Mutations in a minibinder against a Mycena DRBM domain-containing protein

The target was a DRBM domain-containing protein from Mycena, possibly a single domain of it.

Target sequence: MYYRMAQPQPPPPPRDHNRTQLNNICQRRGDVIEYSDSQTGPLNAAQWTSVVYLNRYEYGRGTGSTKGSAQERAAFQALALIARGY

Starting binder sequence: DFIEFGREFFEGYPDPEEAREEFAELFDEFRRNFGGSRNARIRRVFREAEADFAEFLREMDEAEAAQ

The two are predicted to dock like this:
């Protein structure tokens, strides 16, 4: 395979820890969670950017080679803010 | 808490070195988004998370050395 991938790192193991945890917390708090996903970069090497909002406020922003990994990275930031009381 | 969040994150990886690299990359992305906020509460939250992150990495180094 001579073509180089734009993102050589594999995604994390198939676990959606951050998104699942964030969803559970939002259900308990009554928060409305939304993801805004966009594809960036060249067509053949595009990256995904996802922004997660709780009650329309931005709580995290992540990038990844797939939509799911970008959302997972965005959820990481939201959990970090919540873990420290935000 | 942030430390427990970090431990649960590491359970998802078979290789602790790979988990460490990914966690550090995720935290760097977090720093870029929130580390320079003009909001004093957010800056405090971020600095506390940085301290927890540094402590978490030390705990991982100690666990590896004890093996």

Nothing was measured experimentally; all structures and binding effects were computational predictions.

The first variant, G12L, was predicted to improve binding to the target. The glycine, in the binder's first helix, had made no steady contact, whereas leucine rested against target P14 and H17. The added nonpolar surface probably helped, even though binder E22 lost a salt bridge to target R73 and binder N33 lost a hydrogen bond to the backbone of target R61. G12L was carried forward.

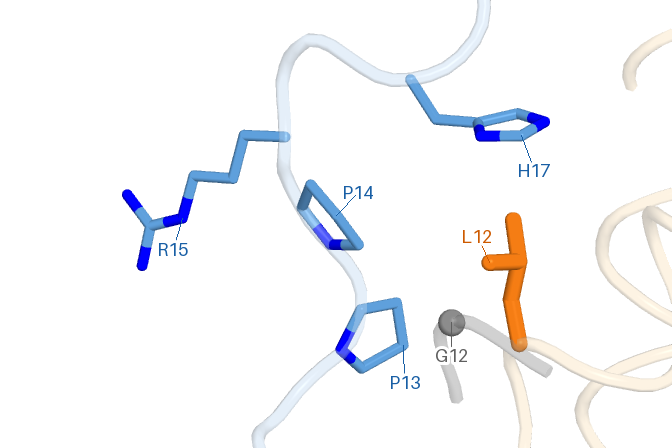
G12L beside target P13, P14, R15 and H17, with the old side chain in gray, the new one in orange and target residues in blue. These views use one predicted model apiece and draw its polar contacts as dashes; the text follows the consensus of the predictions, so the two can differ.

I42L, in the third helix, was modelled as a probable improvement. Isoleucine had touched target Y86; leucine, which branches farther from the backbone, reached both Y86 and L81. Binder N33 regained its backbone hydrogen bond, while hydrogen bonds from binder E8 and E29 to target Q21 and Q77, respectively, disappeared. The source of the gain was therefore uncertain, but I42L joined the running best.

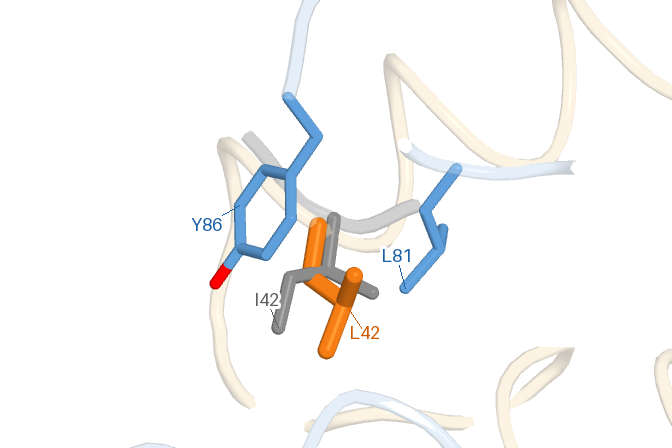
I42L with target L81 and Y86.

For F23I, in the second helix, the predicted change in binding was a large decrease. Phenylalanine had lain against target F76, and isoleucine found no lasting contact. Binder F53 now met that target ring, apparently without compensating. F23 was retained.

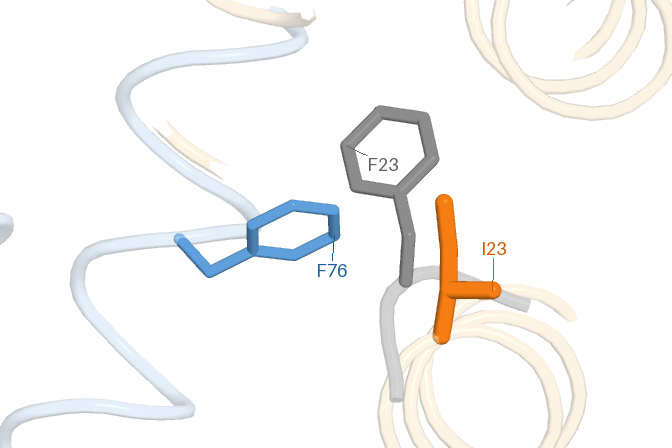
F23I with target F76.

Against the running best, F23V was predicted to give a far poorer binder. Valine also lost target F76, and although binder F27 and F53 gained contact with it, binder F2 left target A80. Short, branched side chains seemed unable to replace the ring's reach, and the mutation was dropped.

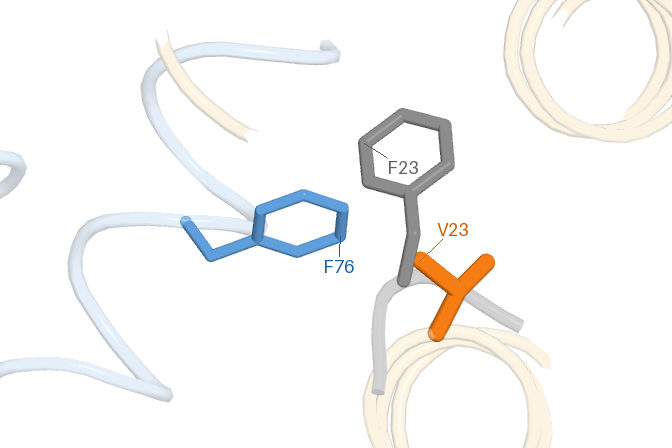
F23V beside target F76.

The L26N variant engaged the target about as strongly as the running best in the predictions. Leucine, in the second helix, had touched target R73 and F76, while asparagine touched only F76. A hydrophobic side chain appeared dispensable here, but the running best stayed as it was.

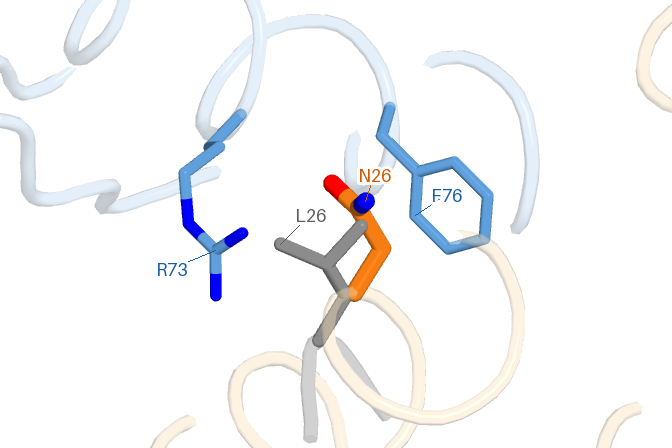
L26N with target R73 and F76.

Modelling of F5L/E8F/E25Q indicated greatly impaired binding. In the first helix, L5 kept the phenylalanine's contacts with target F76, L79 and A80, and F8 reached target H17 where glutamate had held no steady contact. Position 25, in the second helix, only grazed target R73 before and after. These contacts did not explain the loss, and all three mutations were discarded.

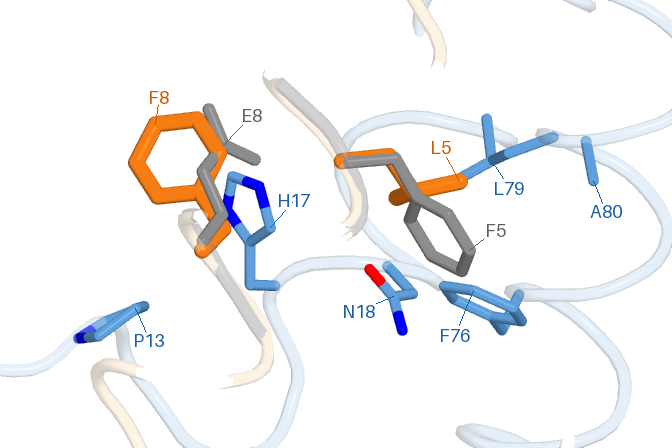
F5L and E8F with target P13, H17, N18, F76, L79 and A80, the old binder laid onto the new pose.

V45T, in the third helix, was a probable improvement in computed binding and was kept. Threonine resembles valine in shape, with a hydroxyl replacing a methyl group, and both sat against target L81 and Y86. The unchanged contacts offered no reason for the gain.

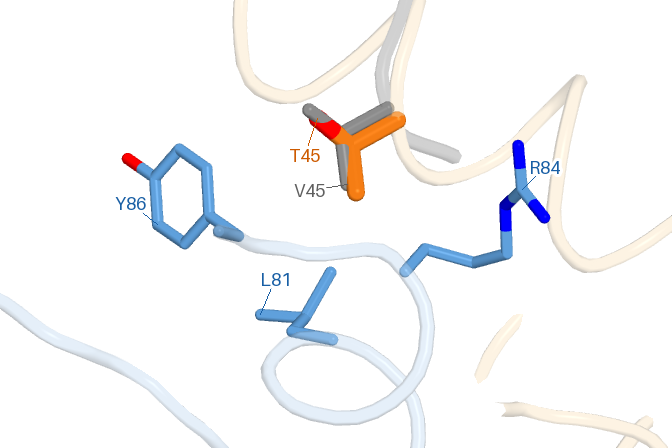
V45T with target L81, R84 and Y86.

For L26N/D52E/L57M, the predicted change in binding was an increase. N26 kept target F76 and gave up target R73, which formed a new salt bridge with binder E25. In the third helix, E52 lay against target R84 and paired with its charge, as aspartate had, while neither residue at position 57 made steady contact. The new salt bridge may have helped, but no single mutation could be credited. All three were carried forward.

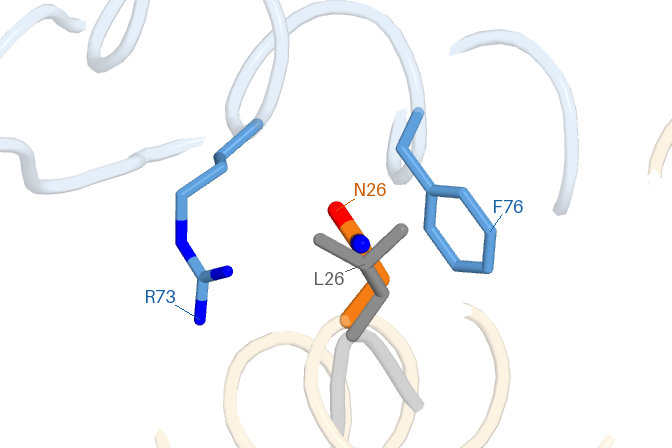
L26N beside target R73 and F76.

Against the running best, F2Y/L12F/E29I was predicted to give a far poorer binder, which could not be placed reliably on the target. Previously, F2 in the first helix had touched target A80, and L12 had touched target P13 and H17. E29, in the second helix, had rested on target G62, hydrogen-bonded to target T63 and its backbone, and formed a salt bridge with target R73. An isoleucine side chain cannot make those polar bonds, though either bulkier aromatic substitution could also have hurt. None was kept.

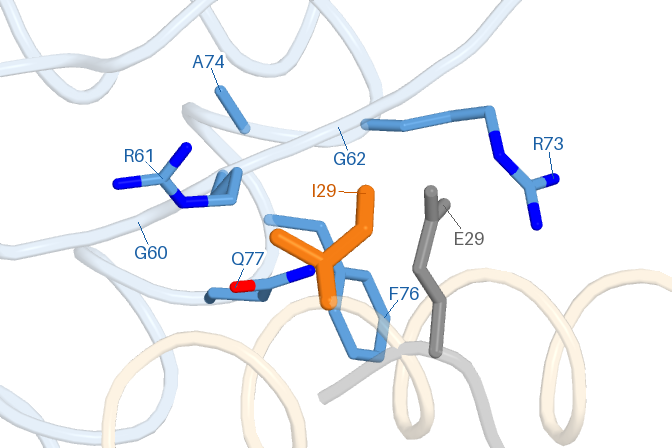
E29I with target G60, R61, G62, R73, A74, F76 and Q77, the variant laid onto the earlier design's pose.

The F5L variant was modelled as engaging the target far less strongly than the running best and was set aside. Leucine still touched target F76, L79 and A80, but target L81 lost binder L42 and T45 and gained binder F34. The phenylalanine ring may have helped seat the wider interface. This suggested that F5L could have been enough to cause the loss in F5L/E8F/E25Q.

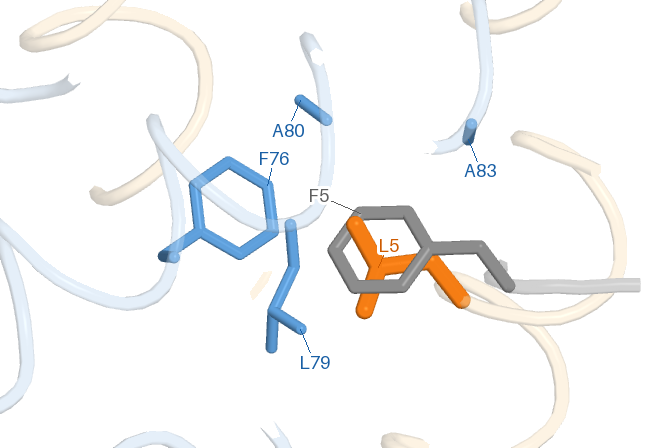
F5L with target F76, L79, A80 and A83.

Modelling of F23A indicated severely impaired binding, with no dependable placement of the binder. Alanine removed the ring that had met target F76. Together with the isoleucine and valine variants, this pointed to a need for a large, probably aromatic side chain, and F23 stayed.

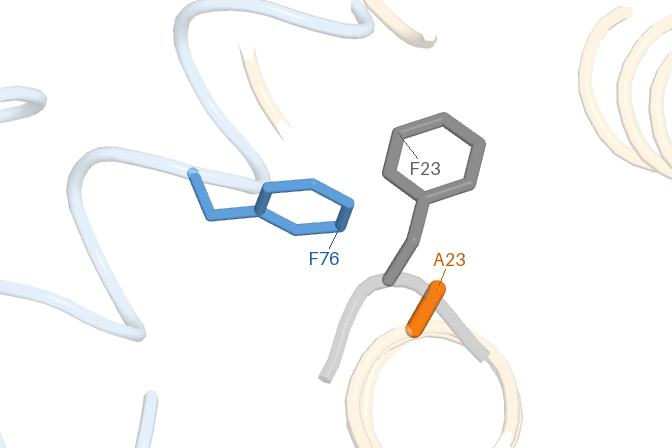
F23A with target F76.

T45Y was a probable impairment of predicted binding. Threonine in the running best touched target L81, R84 and Y86; tyrosine kept the latter two but exchanged L81 for G85, and binder A49 also met target R84. The ring was perhaps too bulky for the space beside target L81, and T45 was retained.

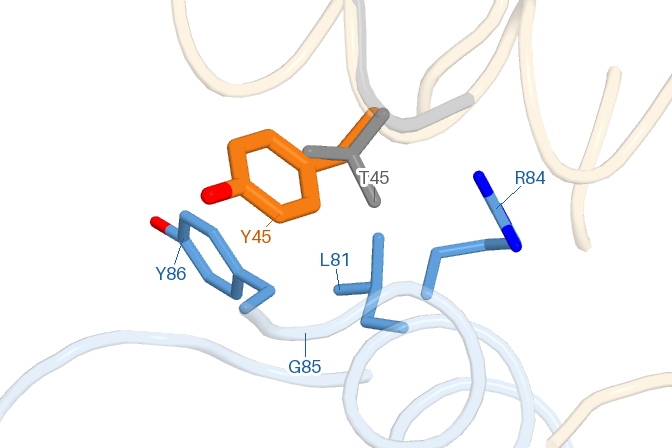
T45Y with target L81, R84, G85 and Y86.

For the reversion E52D, the predicted change in binding was essentially none. The shorter aspartate kept the salt bridge to target R84 without glutamate's additional packing. Side-chain length seemed to matter little, making D52E unlikely to explain the gain from L26N/D52E/L57M alone. E52 remained.

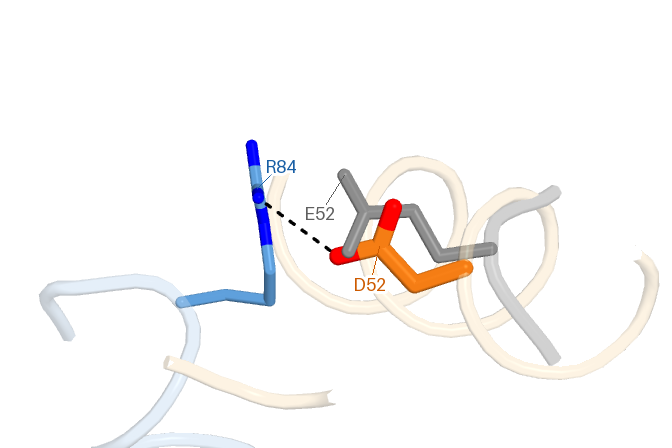
E52D with target R84.

Against the running best, L12V/F27D/F30M was predicted to give a much poorer binder with no reliable bound position. L12 had touched target P13 and H17. In the second helix, F27 had only brushed target F76, while F30 had covered target Q77, A80 and L81. Lost packing or a charge near a nonpolar surface could have been responsible, but the effects could not be separated. The variant was discarded.

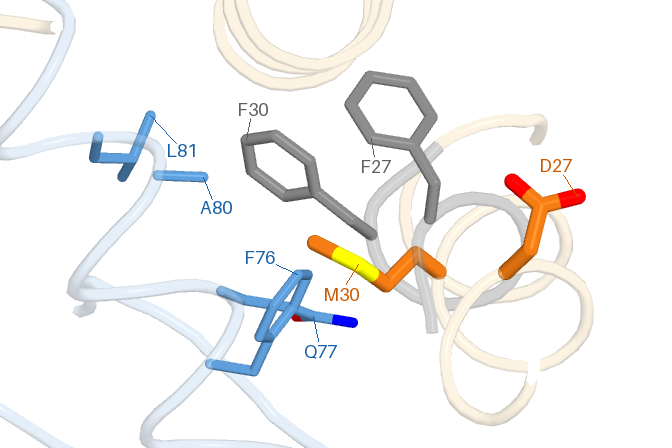
F30M and F27D with target F76, Q77, A80 and L81.

The L42A variant was expected to engage the target about as strongly as the running best. Alanine kept target Y86 but lost target L81, which binder F34 picked up. Binder N39 also gained a hydrogen bond to target Y86, and binder L12 reached target P14. These adjustments may have offset the smaller side chain, so leucine's extra contact did not appear essential. L42 stayed.

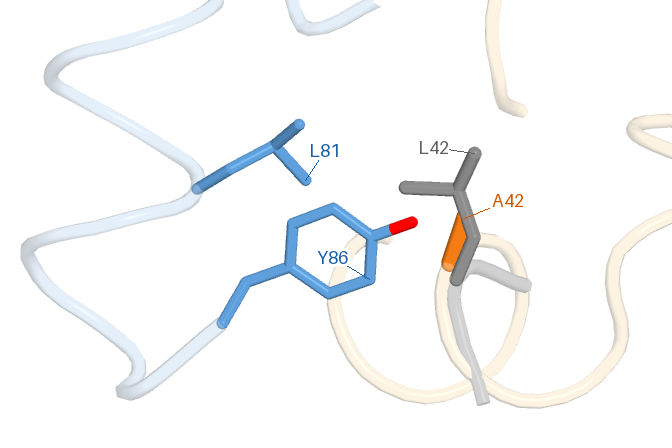
L42A beside target L81 and Y86.

Modelling of F30V indicated greatly impaired binding. Valine touched target F76 and Q77 but no longer reached target A80 or L81. Binder F34 also lost target Y59 and G60, and binder T45 lost target L81, although binder A49 gained target R84. The F30 ring seemed to support its neighbours' contacts as well as its own, and it was retained.

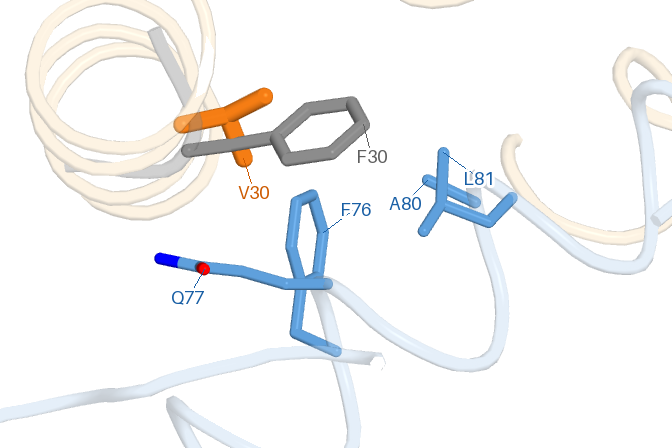
F30V with target F76, Q77, A80 and L81.

F2R was a probable impairment of computed binding, and a large one. Phenylalanine had covered target A80, whereas arginine made no steady contact, and a restored salt bridge between binder E22 and target R73 did not make up the difference. A flexible, charged side chain was presumably a poor match for alanine's methyl group. F2 stayed.

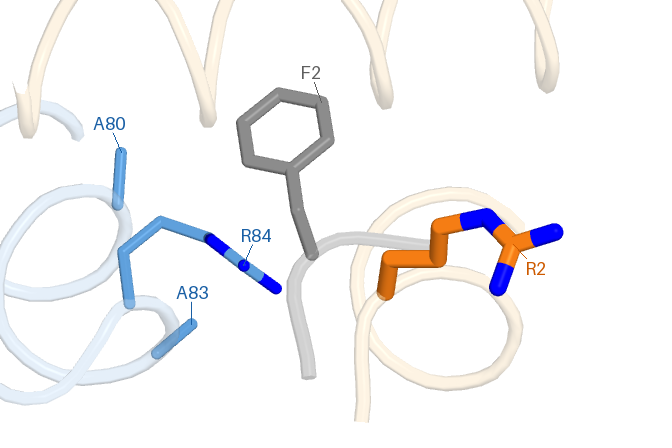
F2R with target A80, A83 and R84.

The best design overall carried G12L/L26N/I42L/V45T/D52E/L57M. It was predicted to bind far better than the starting design, with a confidently modelled interface.

Final binder sequence: DFIEFGREFFELYPDPEEAREEFAENFDEFRRNFGGSRNARLRRTFREAEAEFAEFMREMDEAEAAQ

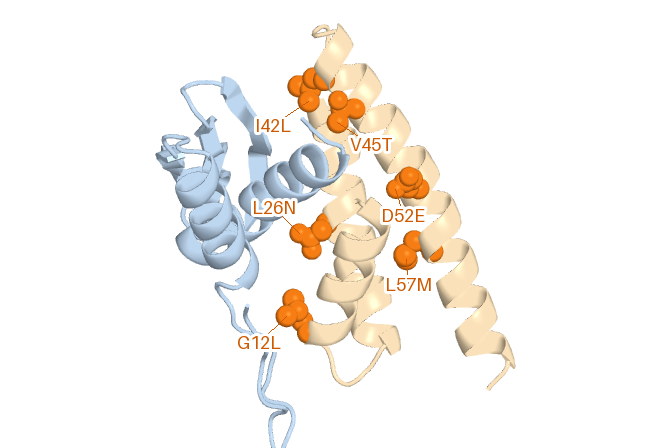
The whole final complex, with the target in pale blue, the binder in pale orange and side chains that differ from the start as orange spheres.

The predictions favored a binder that covered the target helix bearing F76, L79, A80 and L81 with phenylalanines at binder positions 2, 5, 23 and 30. Every single replacement tried at these positions caused a large predicted loss, even when the new residue was hydrophobic. Around them, the predictions favored leucine over glycine at binder position 12, near target P13 and H17, and threonine over valine or tyrosine at position 45. At position 42, leucine did better than isoleucine, though alanine served about as well as leucine. Position 26 accepted leucine or asparagine.

The favored design also met the target's arginines with acidic side chains: binder E25 and E29 at target R73, and binder E48 and either acid at position 52 at target R84. Binder E29, N33 and F34 lay along the target strand from Y59 to T63, and binder R41 met target G85 and Y86, though none of those four binder residues was tested alone. Above all, the predictions argued against shrinking the phenylalanines at positions 5, 23 and 30, putting arginine at position 2, or placing a bulky ring at position 45.